The target is a SnoaL-like domain-containing protein from Alphaproteobacteria.

Target sequence: MATILETSVEADIRAISRIKGLYCDTIDRIIRDKQPGDEDILRSLFTEDAVIDFTLLDGNVHSGRDAIMTLFCETMPSVTGWMWHTVGAEVIDVEGDTAKGRWTLYAMALRRTDMSSPPFITYGRYMDEFRRENGVWRQSRLFVLNETKAAA

Starting minibinder: SLTVAEVLDQVADEYGGNAAIAIATALDKIIDEENRRQGRDSKKGRAERRNKQEMTPENMAKFQAAVAEIEKAFQ

Predicted starting complex, target first:
């Protein structure tokens, strides 16, 4: 009897990898020049009870999908005019309807009022959790380990 | 007089963009709690409205409370 698990794990990994790519790309678009549908895309990436733990990045924890949407669609754009996220060193481990993923993170941002100023740079790692709900993978937890501060 | 946006911009210039986001987030949480206690909605457009306000003594107190929350998280 062939195991169904082997044929579905690669699809699960690809779906989770796509979620992380869309997270990075969609946030960057929202910050730079939000288009119709961008908020719906970003919202679809998270479980309703999702948590973004930025404790080590900025001292804040954003609990619930609505708080996460407020962060990226209201608060962050109010002070940031340009952003670029990149991720690497991807490791994804799937266990049934849950998964863990980790990535290295390099991000650049420009302040909204003077985009000619030097960019702000963040180095770190994503340590994320994912859950499959009704056949759809979503982020349930995102944690950023901030490993380096840019020198002023 | 300065607007809230101008003070947040000075934070970004002096302490970095992540500091400005952190303080803006904490400030918006204070504003949201005040609105909830007074029976007011809404979170939509709140950051844009906050940015246009002047740094009155009341807004400076909220800003200082937001800064204290962020400093406490890193202490």
């Amino acid at each position: 009897m062939a195991t169904i698990l082997e044929t579905s794990v690669e699809a699960d990994i690809r779906a989770i990898s796509r979620i992380k790519g869309l997270y990075c790309d969609t946030i960057d678009r929202i910050i730079r020049d939000k288009q119709p549908g961008d908020e719906d895309i970003l919202r679809s990436l998270f479980t309703e009870d999702a948590v973004i733990d930025f404790t080590l990045l900025d001292g804040n924890v954003h609990s619930g999908r609505d708080a996460i949407m407020t962060l990226f669609c209201e608060t962050m754009p109010s002070v940031t005019g340009w952003m670029w996220h990149t991720v690497g060193a991807e490791v994804i481990d799937v266990e049934g309807d849950t998964a863990k993923g980790r990535w290295t993170l390099y991000a650049m941002a420009l302040r909204r009022t003077d985009m000619s100023s030097p960019p702000f740079i963040t180095y770190g790692r994503y340590m994320d959790e994912f859950r499959r709900e009704n056949g759809v993978w979503r982020q349930s937890r995102l944690f950023v380990l901030n490993e380096t501060k840019a020198a002023a | 007089s300065l607007t809230v946006a101008e003070v947040l911009d000075q934070v970004a210039d002096e302490y970095g963009g992540n500091a400005a986001i952190a303080i803006a987030t904490a400030l918006d949480k204070i504003i949201d709690e005040e609105n909830r206690r007074q029976g007011r909605d809404s979170k939509k457009g709140r950051a844009e409205r906050r940015n246009k306000q002047e740094m009155t003594p009341e807004n400076m107190a909220k800003f200082q409370a937001a800064v204290a929350e962020i400093e406490k998280a890193f202490q």

All structures and binding outcomes here were predicted by computation, and none was measured in an experiment.

The first mutant, D9S+A47Y+F74I, ranked far lower than the starting design, which remained the template. Binder D9 had formed a salt bridge with target R111 and a hydrogen bond with T113, binder A47 had rested on target E74, and binder F74 had covered target D58 and G59. The mutant could not be placed reliably on the target. Serine cannot make that salt bridge, but any of the three edits could have been responsible.

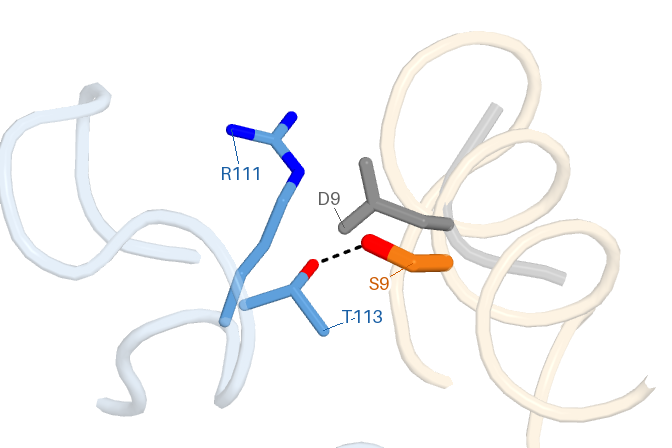
D9S beside target R111 and T113, with the old side chain in gray, the new one in orange and target residues in blue. Only one of the repeated predictions is pictured each time, with dashes for its possible hydrogen bonds; the text counts only contacts that most of the models share.

D9E+G16E also came out far behind in the prediction, with no dependable binding pose. Glutamate kept the charge that binder D9 had offered target R111, on a longer side chain. Loop residue G16 had only grazed target F120, but replacing a glycine can restrict the turns a loop is able to make. The two effects could not be separated.

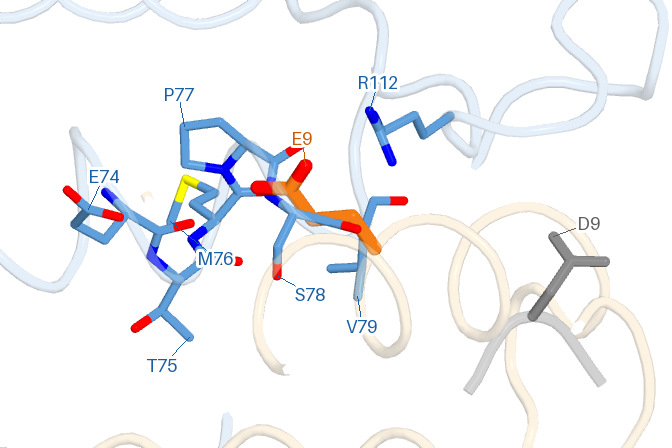
D9E laid onto the earlier design's pose, with target E74 to V79 and R112.

On its own, A22V ranked far lower. Binder A22, in helix 2, had sat against target D58 while its backbone hydrogen-bonded to N60. With valine there, the prediction found no convincing pose. The likely reading is that the helix lay too close to this target loop to admit a branched side chain.

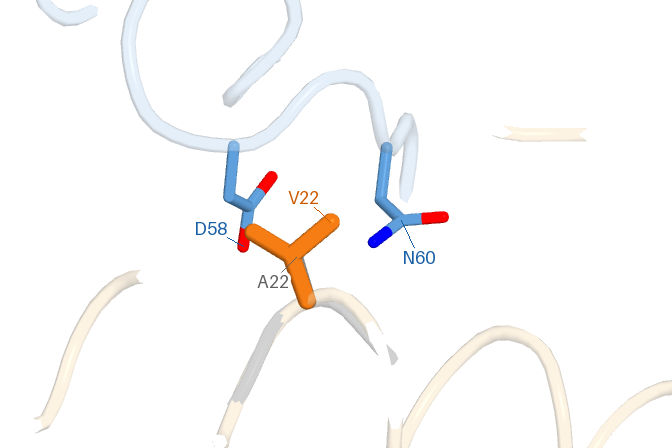
A22V laid onto the earlier design's pose, near target D58 and N60.

E6Q+I21Y ranked higher and became the template. Binder position 6 had no lasting contact with the target as either residue. In helix 2, I21 had touched target M76 and V79; tyrosine kept both, reached L71 and D58, and hydrogen-bonded to D58. A ring with a polar tip plausibly suited this mixed surface, although the edit was not tested alone. Elsewhere, binder R46 gained a hydrogen bond to target T75, and binder N18 moved from target L57 to F120.

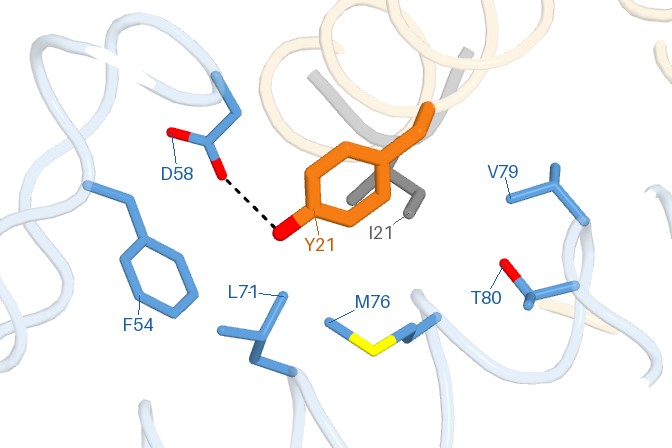
I21Y among target F54, D58, L71, M76, V79 and T80.

With N18E+Y21I, the design came out behind the template. Binder N18, in helix 2, had leaned on target F120, whereas glutamate touched L57 and hydrogen-bonded to T122. Isoleucine at 21 retained only target M76 from the tyrosine's contacts, and binder D28 and R46 both lost their hydrogen bonds to target T75. Giving up the ring and bringing a charge next to a leucine could each have cost something.

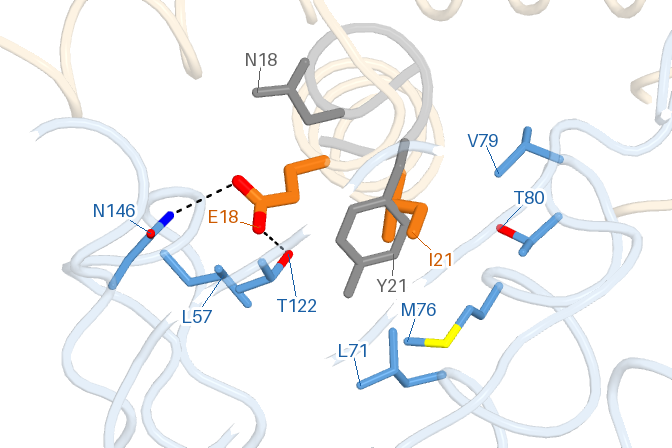
N18E and Y21I, with target L57, L71, M76, V79 and T122.

N18W+Y21I+A47S came out far ahead, and all three edits were carried forward. Where asparagine had met only target F120, binder W18 packed against F54, L57, D58, M76 and F120 and hydrogen-bonded to T122. Indole offers a broad nonpolar face and an NH donor, a good match for a hydrophobic patch with a threonine at its edge. Binder I21 again held only target M76, and S47, in helix 3, lay on target E74 as alanine had. The contacts pointed to tryptophan as the main gain, but did not prove it.

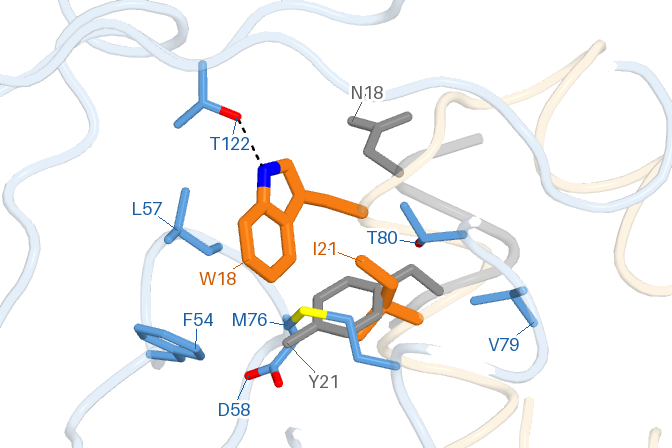
N18W and Y21I, with target F54, L57, D58, M76, V79 and T122.

A22E+T25M ranked far lower than this new template and had no trustworthy pose. Binder A22 had still been against target D58, and T25, a turn along the helix, had loosely bordered target D58, N60, H62, L71 and T75. Glutamate would bring both bulk and a like charge up to D58. That fitted the crowding suggested by A22V, though methionine may have contributed.

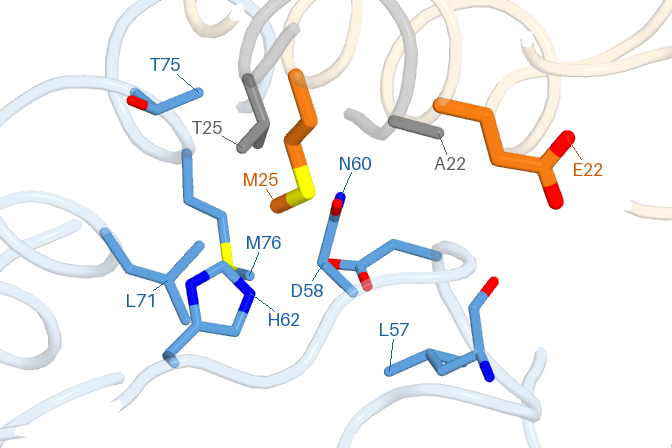
A22E and T25M, with target D58, N60, H62, L71 and T75.

The single edit S47E left the design far behind in the prediction. Serine had packed against target E74, but glutamate hardly reached it, as might be expected of two negative charges. The neighboring hydrogen bonds from binder G45 to target E74 and from binder R50 to target S78 disappeared, as did the salt bridge between binder D9 and target R111. A new salt bridge from binder R46 to target E74 did not compensate.

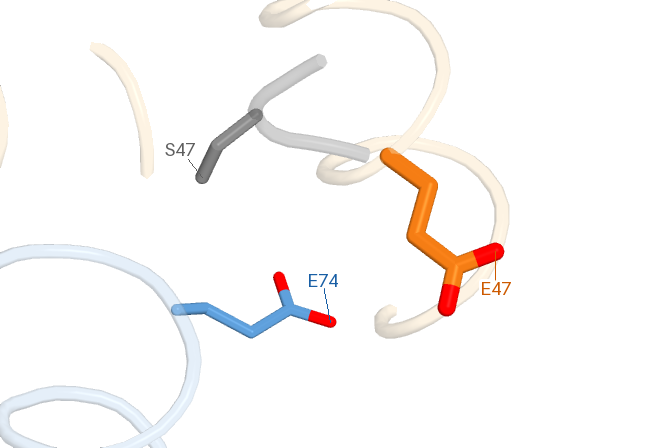
S47E near target E74, with the old binder laid onto the new pose.

S47Y+I70V ranked far lower as well. Tyrosine kept the serine's contact with target E74 and added S78, but the backbone hydrogen bond from binder G45 to target E74 was lost. In helix 4, binder I70 had skimmed target D58 and N60, and valine made no steady contact. The large ring may have displaced the loop before helix 3, though the valine's share was unknown.

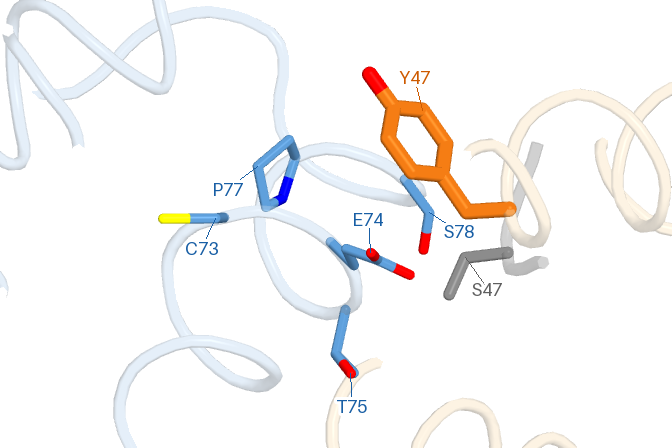
S47Y beside target C73, E74, T75, P77 and S78.

T25L ranked about level with the template and was not kept. Leucine turned the loose contacts of binder T25 into packing on target D58, H62, L71 and T75. Meanwhile, target V79 gained binder I21 as a partner and lost binder L8. There was evidently room for a larger hydrophobic residue, but filling it brought no predicted benefit.

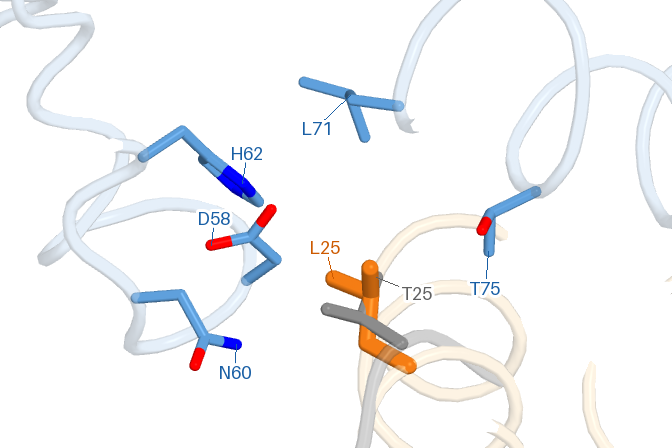
T25L among target D58, N60, H62, L71 and T75.

A73K likewise made little difference to the ranking. Binder A73, in helix 4, had rested on target G59, whereas lysine hydrogen-bonded to N60. Binder W18 lost its contact with target F120. An exposed hydrogen bond competes with water, which may be why this one added little.

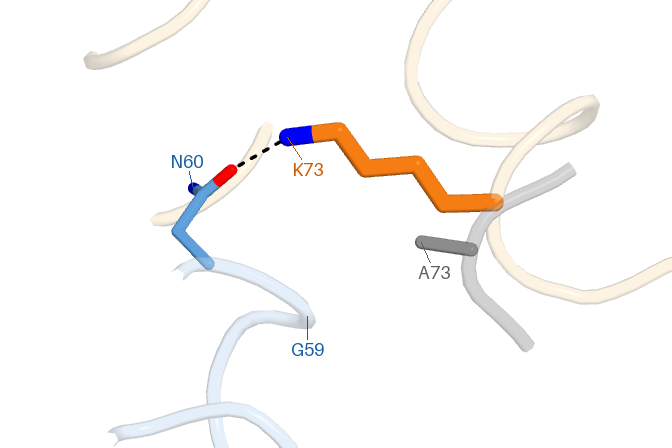
A73K next to target G59 and N60.

The reversion S47A ranked lower. Both residues packed on target E74, and the only contact lost was the hydrogen bond from binder D28 to target T75. This isolated a benefit of serine, so A47S had probably contributed to the earlier triple mutant's gain. A small polar group may suit the neighboring carboxylate better than a methyl, although no hydrogen bond from the serine was seen.

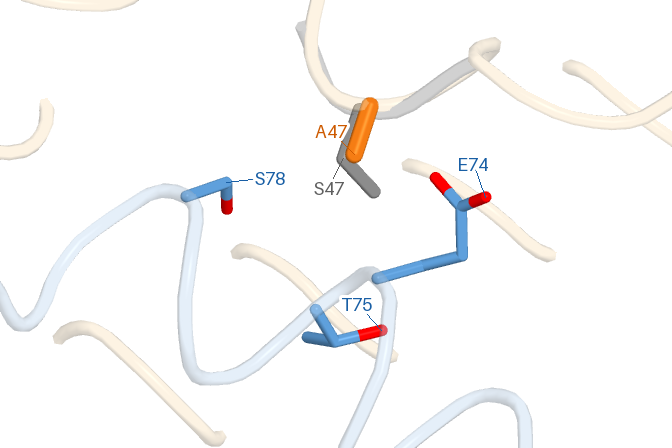
S47A with target E74, T75 and S78.

L8I+G17N+F74Y came out roughly even with the template. In helix 1, isoleucine loosened the hold that binder L8 had on target V79, which binder I21 picked up. Asparagine at loop position 17 packed on target F120, which glycine had only brushed, while binder W18 lost that contact. Tyrosine at binder position 74 sat more loosely on target D58 and G59 than phenylalanine had. Small gains and losses may have cancelled.

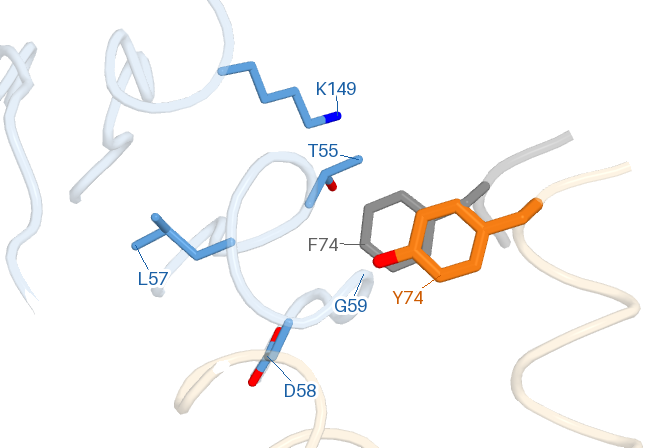
F74Y near target T55, L57, D58, G59 and K149.

D9Q came out behind in the prediction. Glutamine preserved the packing and hydrogen bond that binder D9 had made with target T113, but could not form the salt bridge to R111. Binder D13 also slipped off target R111, and binder S47 off target E74. The result suggested that the negative charge mattered here, beyond the ability to hydrogen-bond.

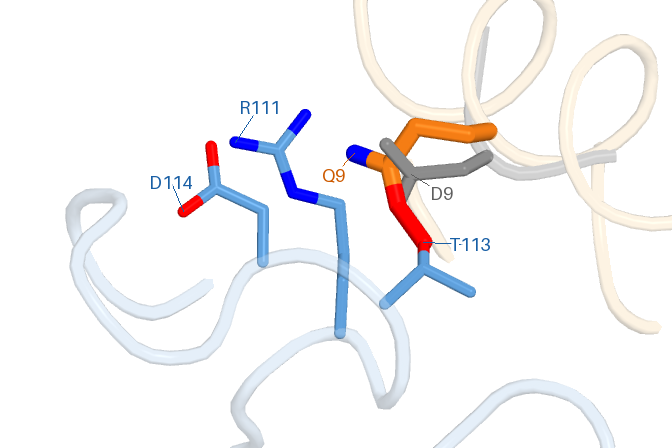
D9Q with target R111, T113 and D114.

K29D ranked lower, too. Binder K29, in helix 2, had made only glancing contact with target N60, and aspartate made none that lasted; binder W18 also lost target F120. These small differences did not explain the result. Aspartate's poor helix propensity, or added negative charge near an acidic target surface, may have played a part.

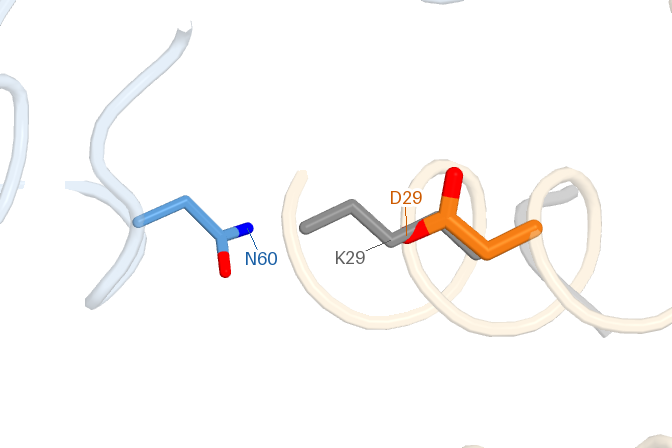
K29D near target N60.

K43R+K44R left the ranking essentially unchanged. At binder loop position 43, arginine stayed at the fringe of target T70 and E74, like the lysine. Binder K44 had grazed target E74, while R44 formed a salt bridge with target E39 but also approached the positive target K34. Attraction and repulsion may have offset each other.

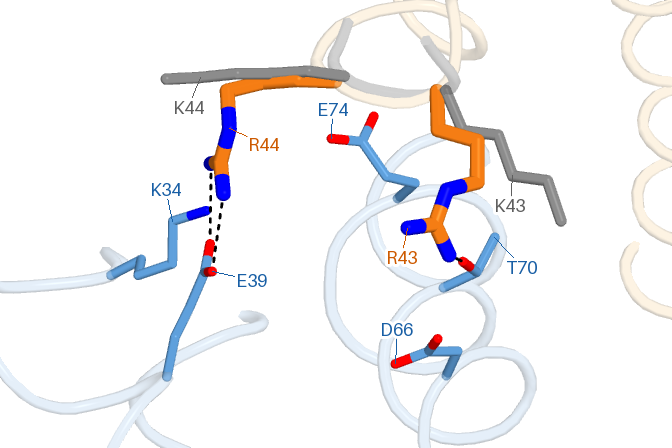
K43R and K44R, with target K34, E39, D66, T70 and E74.

I70N ranked about the same as the template. Asparagine was as distant a neighbor of target D58 and N60 as the binder's isoleucine had been, and target F120 exchanged binder W18 for A12. Tolerance of such a different residue suggested that position 70 did little at the interface, making tyrosine the likelier cause of the S47Y+I70V result.

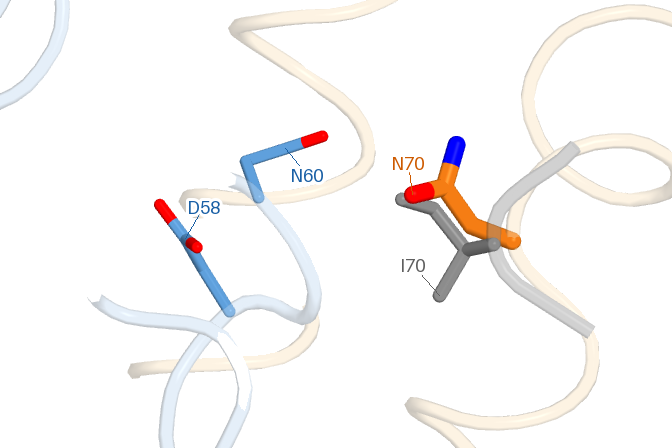
I70N near target D58 and N60.

A12Q+T25P+S47Y came out behind the template. Glutamine in helix 1 touched target R111, as alanine had. Proline at 25 packed on target T75, but it removes a backbone NH and tends to strain a helix. Tyrosine at 47 met target S78 in place of E74, and binder G45 again lost its backbone hydrogen bond to target E74. Binder D28 also lost its bond to target T75. The repeated loss at G45 fitted crowding by tyrosine, though no edit was isolated.

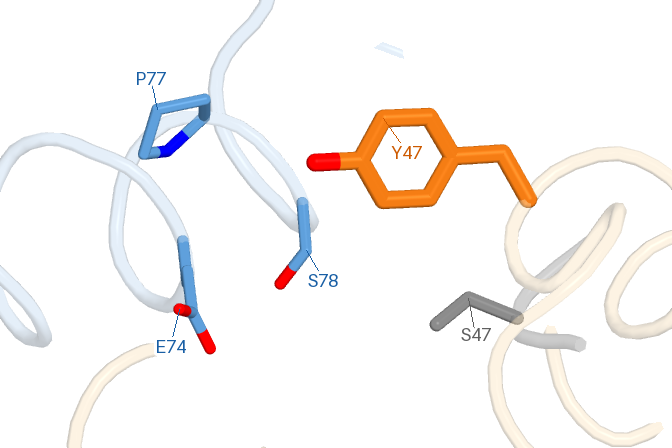
S47Y with target E74, P77 and S78, the old binder laid onto the new pose.

D28F ranked far higher and became the template. Binder D28, in helix 2, had hydrogen-bonded to target T75; phenylalanine instead lay across E74, T75 and S78. Covering this helical surface while removing a negative charge near E74 probably helped. The whole pose also shifted: binder L8 moved from target V79 to S78, and binder V11 took up V79. Binder D9 switched its salt bridge from target R111 to R112 and lost its hydrogen bond to T113. The gain may therefore have reflected the new seating as well as the ring's own contacts.

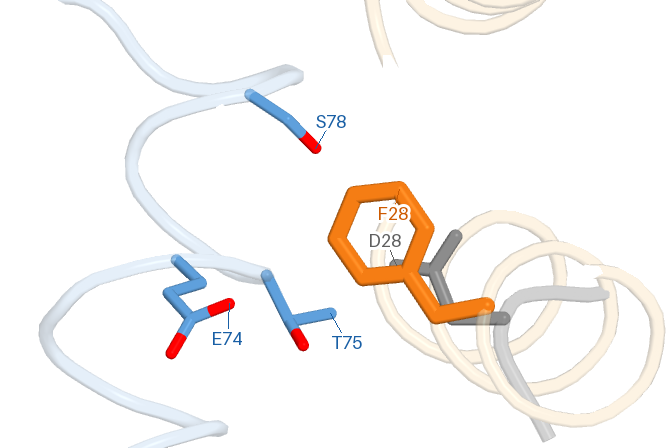
D28F against target E74, T75 and S78.

That mutant was the best design overall. It carried E6Q+N18W+D28F+A47S, with position 21 back at isoleucine, and ranked far higher than the start, with a confidently predicted interface.

Final minibinder: SLTVAQVLDQVADEYGGWAAIAIATALFKIIDEENRRQGRDSKKGRSERRNKQEMTPENMAKFQAAVAEIEKAFQ

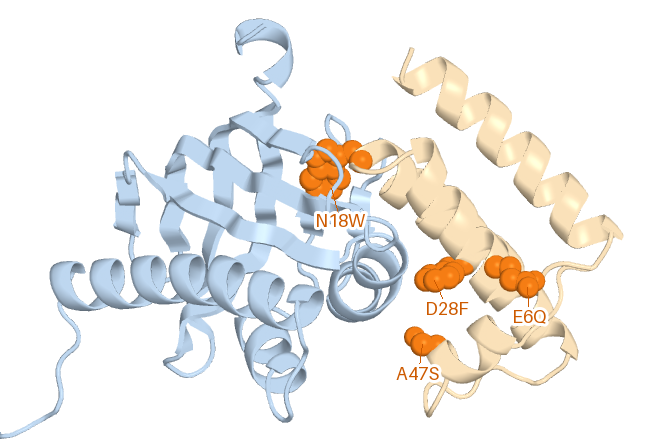
The final complex, with the target in pale blue, the binder in pale orange and side chains that differ from the start as orange spheres.

For this target, the predictions favored two aromatic anchors on binder helix 2. Tryptophan at 18 covered target F54, L57, D58 and M76 and hydrogen-bonded to T122, while phenylalanine at 28 covered target E74, T75 and S78. Nonpolar side chains supported them: binder I21 on target M76, binder V11, A12 and A20 on target V79, and binder F74 on target D58.

Around that core, the predictions favored complementary charges. Binder D9 paired with a target arginine, R112 in the final pose, and binder D13 hydrogen-bonded to target T113. On the acidic side, binder K43 paired with target D66, and binder R46 and R50 with target E74. Two positions did best small: alanine at 22, against target D58, and serine at 47.

The edits to avoid, judging by the predictions and mostly before the pose shifted, were added bulk at 22 or 47, acidic residues at 29 or 47, and loss of the charge at 9. Leucine at 25, lysine at 73 and arginines at 43 and 44 were tolerated, but their new contacts did not improve predicted binding.